# A helical minibinder against an actinomycete carrier protein

The target is a carrier domain-containing protein from Actinomycetes, possibly just one domain of it: MTTTAKDTAHEDRAQVAPSTGTEALVASVWCELLGVEVGMTDNFFELGGHSLMATQAVFQLADRTGTFLELEAFFDLGTVAGIAAEIDRLREARPTAAASTASGVYEEEL

The starting design is an 82-residue minibinder: SNEERERIRRRIRILKSNIRQFIPIVRDLKALVRRIEAAIEGPGDVRKIRRVFRLKRVIRSFQQDIYDHYEEIEYLKRLLAQ

Backbone model:
Amino acid sequence: MTTTAKDTAHEDRAQVAPSTGTEALVASVWCELLGVEVGMTDNFFELGGHSLMATQAVFQLADRTGTFLELEAFFDLGTVAGIAAEIDRLREARPTAAASTASGVYEEEL
Amino acid sequence: SNEERERIRRRIRILKSNIRQFIPIVRDLKALVRRIEAAIEGPGDVRKIRRVFRLKRVIRSFQQDIYDHYEEIEYLKRLLAQ
Repeated sequence: MTTTAKDTAHEDRAQVAPSTGTEALVASVWCELLGVEVGMTDNFFELGGHSLMATQAVFQLADRTGTFLELEAFFDLGTVAGIAAEIDRLREARPTAAASTASGVYEEEL
Repeated sequence: SNEERERIRRRIRILKSNIRQFIPIVRDLKALVRRIEAAIEGPGDVRKIRRVFRLKRVIRSFQQDIYDHYEEIEYLKRLLAQ
């Protein structure tokens, strides 16, 4: 019987807290778009997101991280943790190039 | 109730606004698919072929959302007509 109001509130939300700065950022963007609190294993579409909101999320994440995540990757990864990890991998691969590019909807692979 | 009817009208406006934004995004995604398809160098270009497949799934998701939005609008209009 050591449960506190803090513990009870945490259990009511059933959420996983962010473990990285990028996870916190993704959760913040999603919370802003979806109007609900977001945990690290929550899936964007299961939280009520639709395709337009996913596009908006990709643009906002690009603005804040300097890293453009392809829309199809966003759909495939689905969760805060998955998307945050991919953003981190992309930042480590090309940090200077991402910072110098104007934000666009899609980058060419051709 | 007047307040409930106004909430329904507001919901319809939001759904219509979303549809107006979906349409150019679908157009741009389809254009991207066409560009990638034109750049495929043969059946062994698995990276481009895989990307086209994944993008087509994204396009289908947008099209489903558009359809769902139109269906909800029609349902809400019927509620207002009662």

The target site combines helical residues (Ser51, Leu52, Thr55, Leu71, Glu72, Ala73, Phe75 and Asp76) with loop residues His50 and Glu70. The binder's first helix lies against target Leu52 and reaches Tyr106 and Leu110 near the target's C terminus. Its second helix meets Ser51, the hydrophobic Leu71 and Phe75, and an acidic patch formed by Glu70, Glu72 and Asp76.

Nothing here is measured in a laboratory: all structures are computed, and each outcome is judged from the predicted interface. Every mutation is made in the binder.

## Q21M

The binder with Q21M should bind the target less avidly than the starting design. Binder Gln21 packs against target Leu52. Methionine might seem a natural partner for leucine, yet the variant has no reliably modelled placement, so its contacts cannot explain the loss. Gln21 stays.

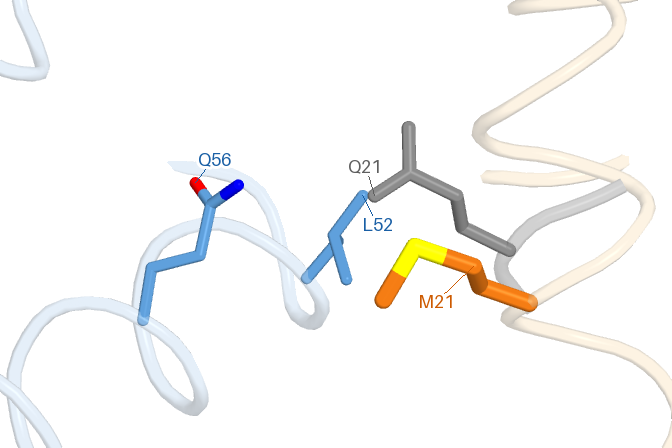
Q21M near target Leu52 and Gln56, with the old side chain in gray, the new one in orange and target residues in blue. Each close-up shows one of several predicted models, with close polar atoms joined by dashes; the text follows the consensus of the predictions, so the two can differ.

## F22M

With F22M, the binder is predicted to bind much more strongly. Both Phe22 and its replacement rest on target Leu52, so the gain involves no new partner. A flexible, unbranched methionine may fit against that leucine more easily than a rigid ring does. This variant becomes the best design so far.

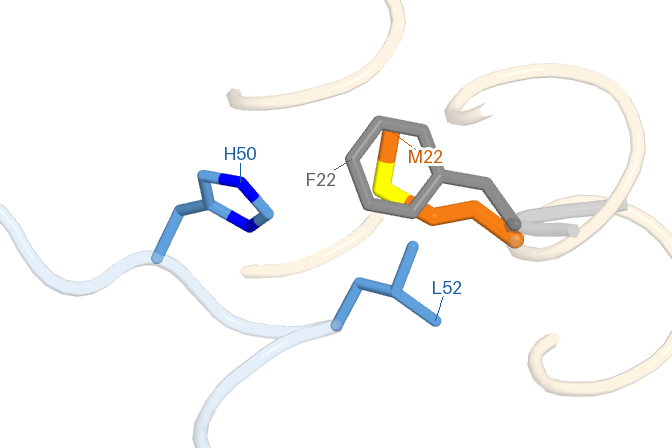
F22M beside target His50 and Leu52.

## I36F

The I36F variant is predicted to be a weaker binder than the best design so far. Binder Ile36 packs against Leu110, the target's last residue, whereas Phe36 makes no lasting contact. The ring may be too bulky to preserve that packing, and the mutation is dropped.

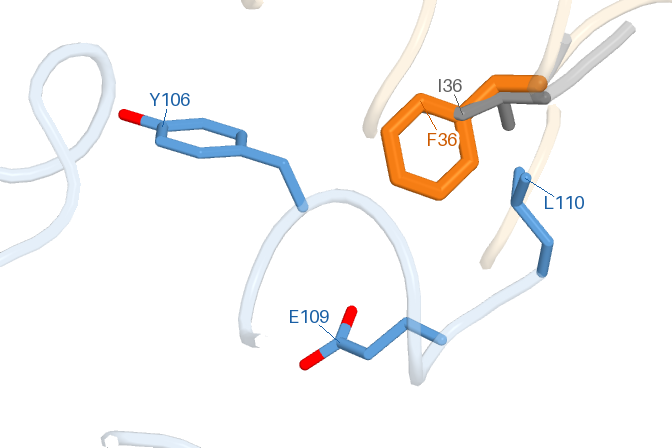
I36F with target Tyr106, Glu109 and Leu110.

## D28F, R35A and Y70K

The predicted affinity conferred by D28F, R35A and Y70K exceeds that of the best design so far. None of these positions steadily touches the target, before or after, so contacts offer no explanation. The effect could be indirect, through the binder's own helices, and cannot be assigned to one mutation. All three are carried forward.

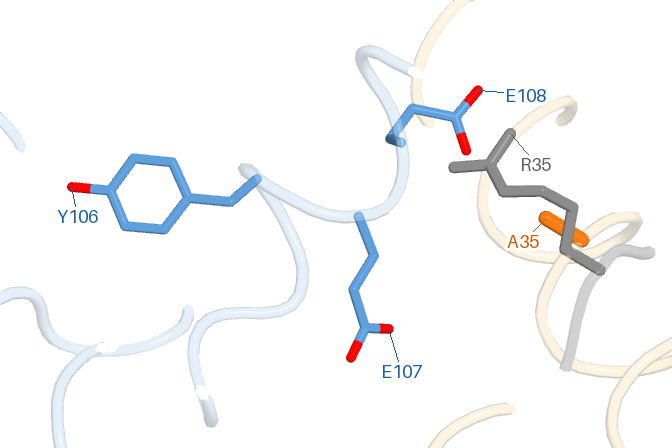
R35A with target Tyr106, Glu107 and Glu108.

## R51N, V58I and F62L

If R51N, V58I and F62L are made, the binder is expected to bind far worse. Binder Arg51 forms salt bridges with target Glu70 and Glu72, and Val58 nestles against Leu71, Glu72 and Phe75. Binder Phe62 packs on target Ser51 and Leu71, its backbone hydrogen bonding to the serine.

The variant's position on the target is uncertain. Losing a positive charge while reshaping the hydrophobic center could account for the result, and the set is discarded.

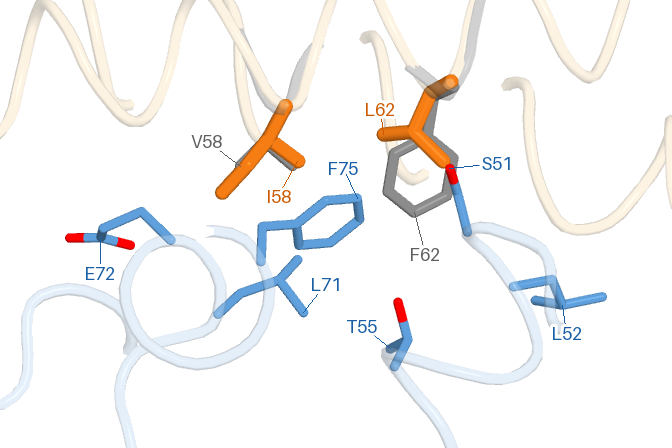
V58I and F62L overlaid on the earlier design's pose, with target Ser51, Leu71, Glu72 and Phe75.

## A31E, L55E and R57G

The binder with A31E, L55E and R57G should bind much less avidly than the best design so far. Binder Leu55 packs against target Glu72, and Glu55 keeps that contact but brings like charges together. Gly57 gives up the arginine's salt bridge to target Asp76, while Glu31 loses the alanine's faint contact with target Glu108.

The binder shifts, plausibly because a more negative surface suits the acidic patch poorly. Glycine may also loosen the helix. None of the mutations is kept.

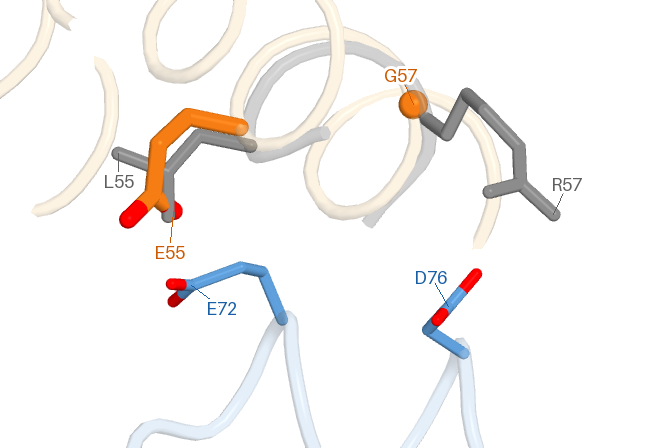
L55E and R57G facing target Glu72 and Asp76.

## Q21V, L32Q, R51H and H69S

With Q21V, L32Q, R51H and H69S, the binder is predicted to bind far less strongly. Binder His51 hydrogen bonds to target Glu72 but lacks the arginine's salt bridges to Glu70 and Glu72. Binder Val21 still meets target Leu52, Ser69 loses a light touch on His50, and position 32 remains without a steady partner.

The pose changes and the variant is set aside. A short, mostly neutral histidine is probably a poor substitute for arginine here, although the other mutations may contribute.

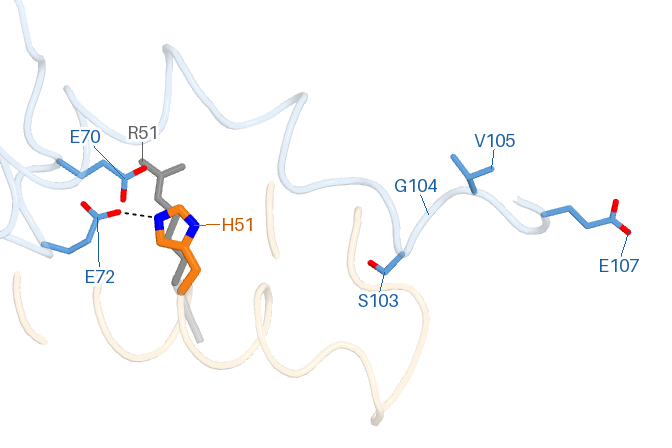
R51H with target Glu70, Glu72 and residues near the C terminus.

## M22W, I25V, R54H and L55Q

The variant carrying M22W, I25V, R54H and L55Q is predicted to be a much weaker binder than the best design so far. In the parent, binder Met22 packs on target Leu52 and Ile25 grazes Leu52 and Thr55. Binder Arg54 and Leu55 lie against Glu72, with Arg54 also pairing with Asp76.

No dependable arrangement emerges for the variant, which is dropped. A large ring at 22 and the missing charge at 54 are both reasonable suspects.

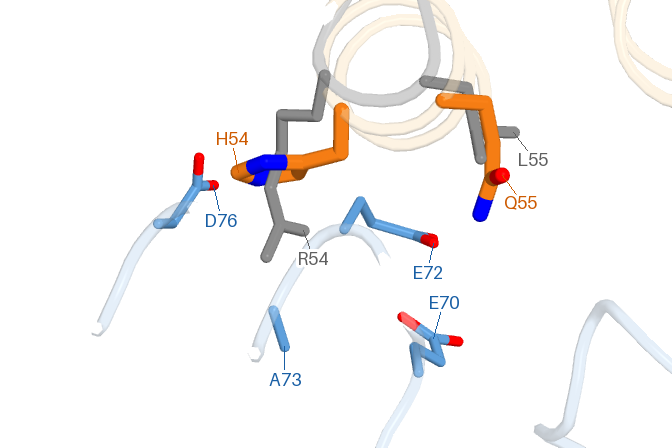
R54H and L55Q superimposed on the earlier design's pose, near target Glu70, Glu72, Ala73 and Asp76.

## Q21I, A31P, L32I and G42D

The computed affinity conferred by Q21I, A31P, L32I and G42D trails that of the best design so far by a wide margin. Binder Ile21 retains the packing on target Leu52, and Pro31 loses only a marginal contact with Glu108. Position 32 and loop position 42 have no steady target contact either way.

These small differences do little to explain why the binder moves. Proline, which lacks a backbone amide hydrogen, may distort the first helix. The set is not retained.

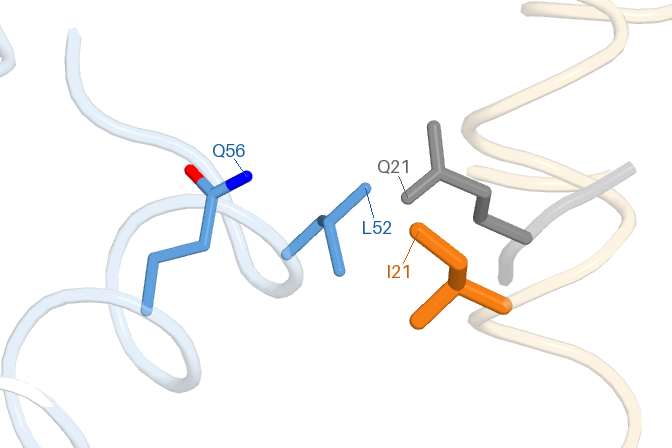
Q21I next to target Leu52 and Gln56.

## L32F, R51Y and L55M

If L32F, R51Y and L55M are made, the binder should bind far worse. Binder Tyr51 packs on target Glu72 but cannot form the arginine's salt bridges. Met55 only brushes Glu72, where leucine packed against it, and Phe32, like Leu32, finds no steady partner.

The binder settles differently, suggesting that bulk cannot replace charge at the acidic patch. These mutations are also left behind.

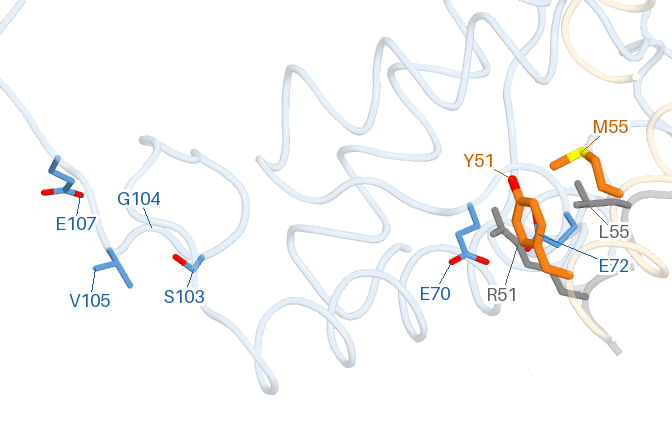
R51Y and L55M with target Glu70, Glu72 and residues near the C terminus.

## M22I

The binder with M22I should bind much less avidly than the best design so far. Binder Ile22 still packs on target Leu52, but the overall pose shifts. Isoleucine is close to methionine in size, yet branches next to the backbone. Together with the phenylalanine comparison, this suggests that shape and flexibility matter here more than hydrophobicity alone. Met22 stays.

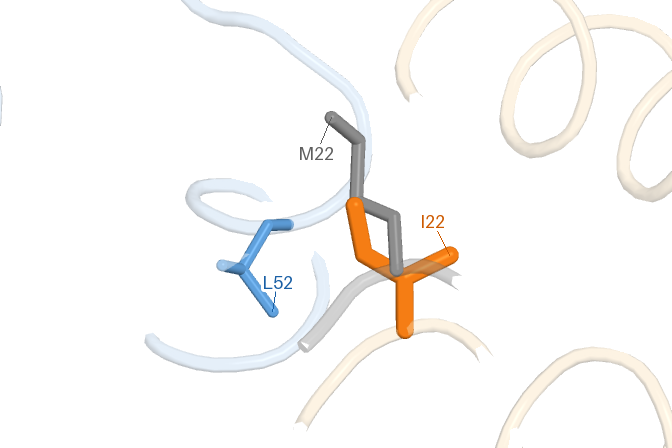
M22I beside target Leu52.

## Q21F, I25V, L29V and L32V

With Q21F, I25V, L29V and L32V, the binder is expected to bind much less strongly. Binder Leu29, which by now packs on target Leu71, becomes a valine that scarcely reaches it. Val25 packs on target Thr55, which Ile25 only skimmed along with Leu52. Phe21 keeps the Leu52 contact, and position 32 still has no steady partner.

The binder is displaced, perhaps because several valines shorten the helix's reach and reduce its stability. The variant is discarded.

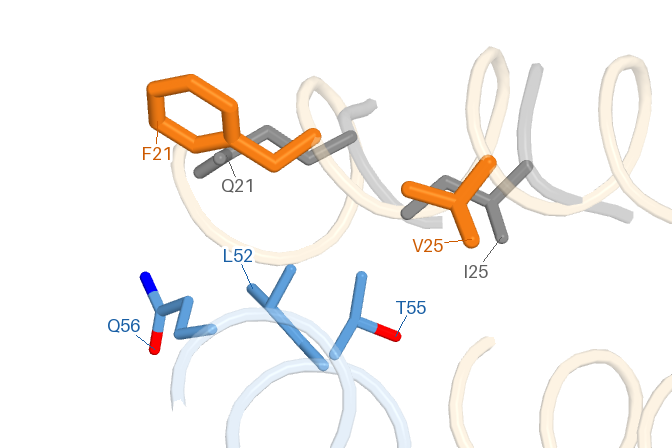
Q21F and I25V with target Leu52, Thr55 and Gln56.

## F28N, L55H and D65N

The F28N, L55H and D65N variant is modelled as a far weaker binder than the best design so far. Binder Asp65 lies against target His50 and hydrogen bonds to both the backbone and side chain of Ser51. Binder Leu55 packs on Glu72, while Phe28 has no regular target contact.

The variant cannot be placed with confidence and is dropped. Asparagine is a weaker hydrogen bond acceptor than aspartate, which could matter, but its effect is not isolated.

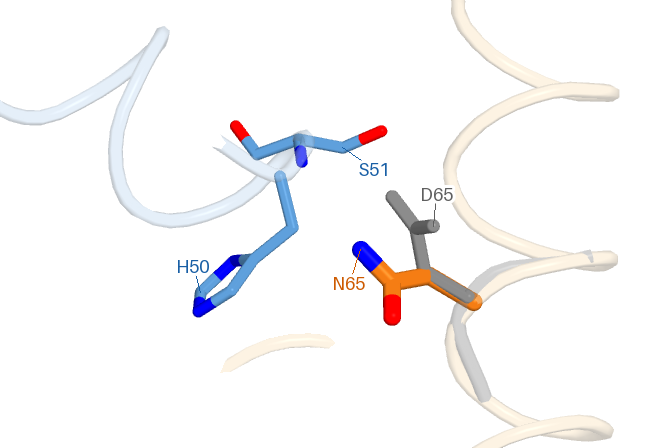
D65N laid onto the earlier design's pose, near target His50 and Ser51.

## F28A, L29N, F62R and H69E

The predicted affinity conferred by F28A, L29N, F62R and H69E falls far below that of the best design so far. Binder Leu29 and Phe62 both pack on target Leu71, and Phe62 also meets Ser51. His69 just reaches target His50, and Phe28 lies outside the interface.

The new pose is unresolved, but polar and charged side chains probably suit the surface around Leu71 poorly. None of these changes is adopted.

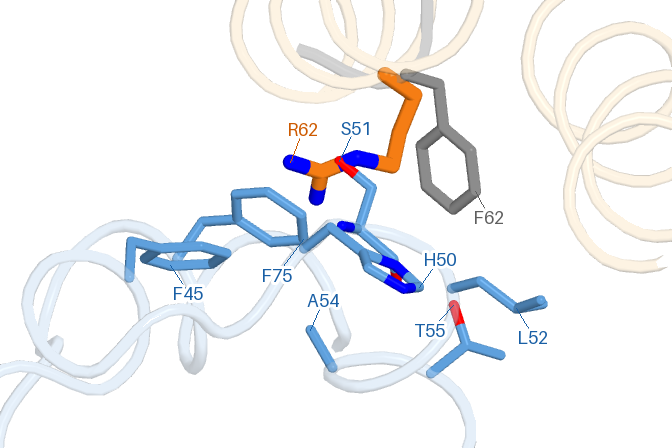
F62R overlaid on the earlier design's pose, among target residues including Phe45, Ser51, Leu52 and Phe75.

## R9K, F28V, R51L and F62L

If R9K, F28V, R51L and F62L are made, the binder is predicted to bind much worse. Binder Arg9 and Phe28 have no steady target partners. Leucine at 51, however, cannot pair with target Glu70 and Glu72, and at 62 it offers less surface to Ser51 and Leu71 than phenylalanine does.

The variant has no trustworthy pose and is set aside. F62L again accompanies the loss of Arg51, so their effects cannot be separated.

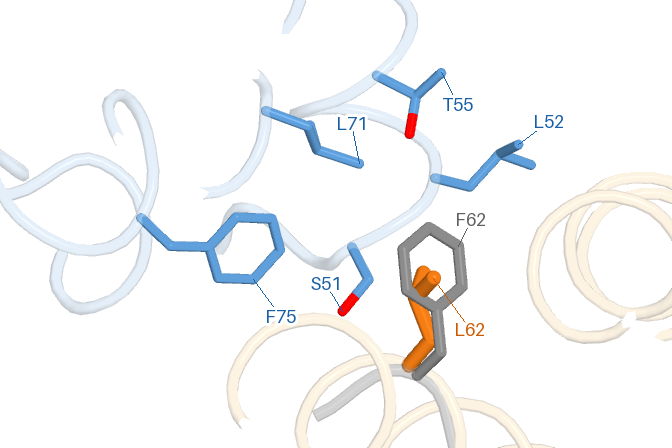
F62L superimposed on the earlier design's pose, with target Ser51, Leu71 and Phe75.

## I8L, I36V, S61A and H69F

The binder with I8L, I36V, S61A and H69F should bind more avidly than the best design so far. Binder Phe69 packs against target His50, which His69 hardly reached. Ala61 lacks the serine hydroxyl, but hydrogen bonds to target Ser51 through its backbone and still packs on Phe75. Positions 8 and 36 have no steady target contact before or after.

Fuller packing on His50 and alanine's preference for helices may both help, though neither is tested alone. All four mutations are kept.

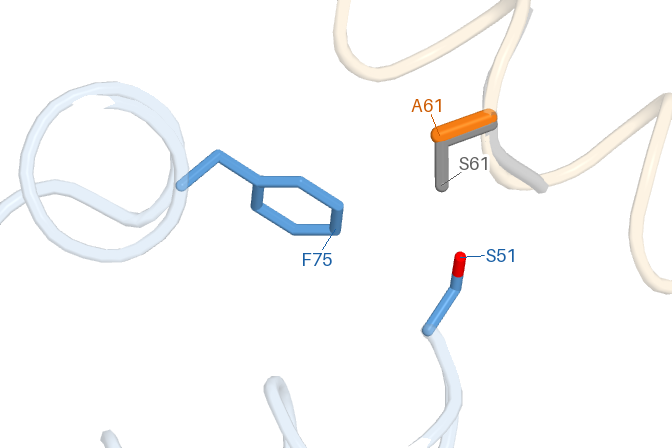
S61A beside target Ser51 and Phe75.

## The resulting design

This last variant is the best overall, combining I8L, F22M, D28F, R35A, I36V, S61A, H69F and Y70K: SNEERERLRRRIRILKSNIRQMIPIVRFLKALVRAVEAAIEGPGDVRKIRRVFRLKRVIRAFQQDIYDFKEEIEYLKRLLAQ

Its interface is modelled with confidence, and it is predicted to bind far better than the starting design.

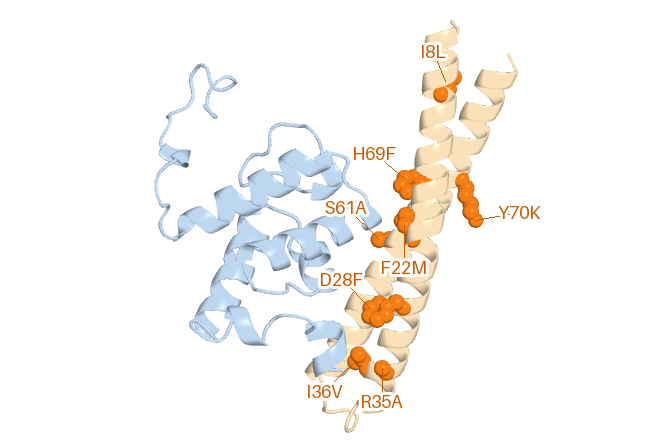
The whole final complex, with the target in pale blue, the binder in pale orange and side chains that differ from the start as orange spheres.

## What the target wants from a binder

At target Leu52, the predictions favor a flexible methionine at binder position 22, accompanied by Asn18 and Gln21. Single mutations make this the clearest lesson: Met22 outperforms phenylalanine and isoleucine, and Gln21 outperforms methionine.

The other preferences are inferred from contacts and grouped mutations. The target's acidic patch favors arginines at binder positions 51, 54 and 57, with an uncharged Leu55 against Glu72. Target Leu71 and Phe75 favor the hydrophobic surface formed by binder Leu29, Val58, Ala61 and Phe62. Target Ser51 is well served by a hydrogen bond acceptor such as binder Asp65, and His50 by a ring such as Phe69.

The predictions argue against removing those arginines, adding negative charge opposite Glu72, placing polar groups against Leu71, or putting proline or glycine within the helices.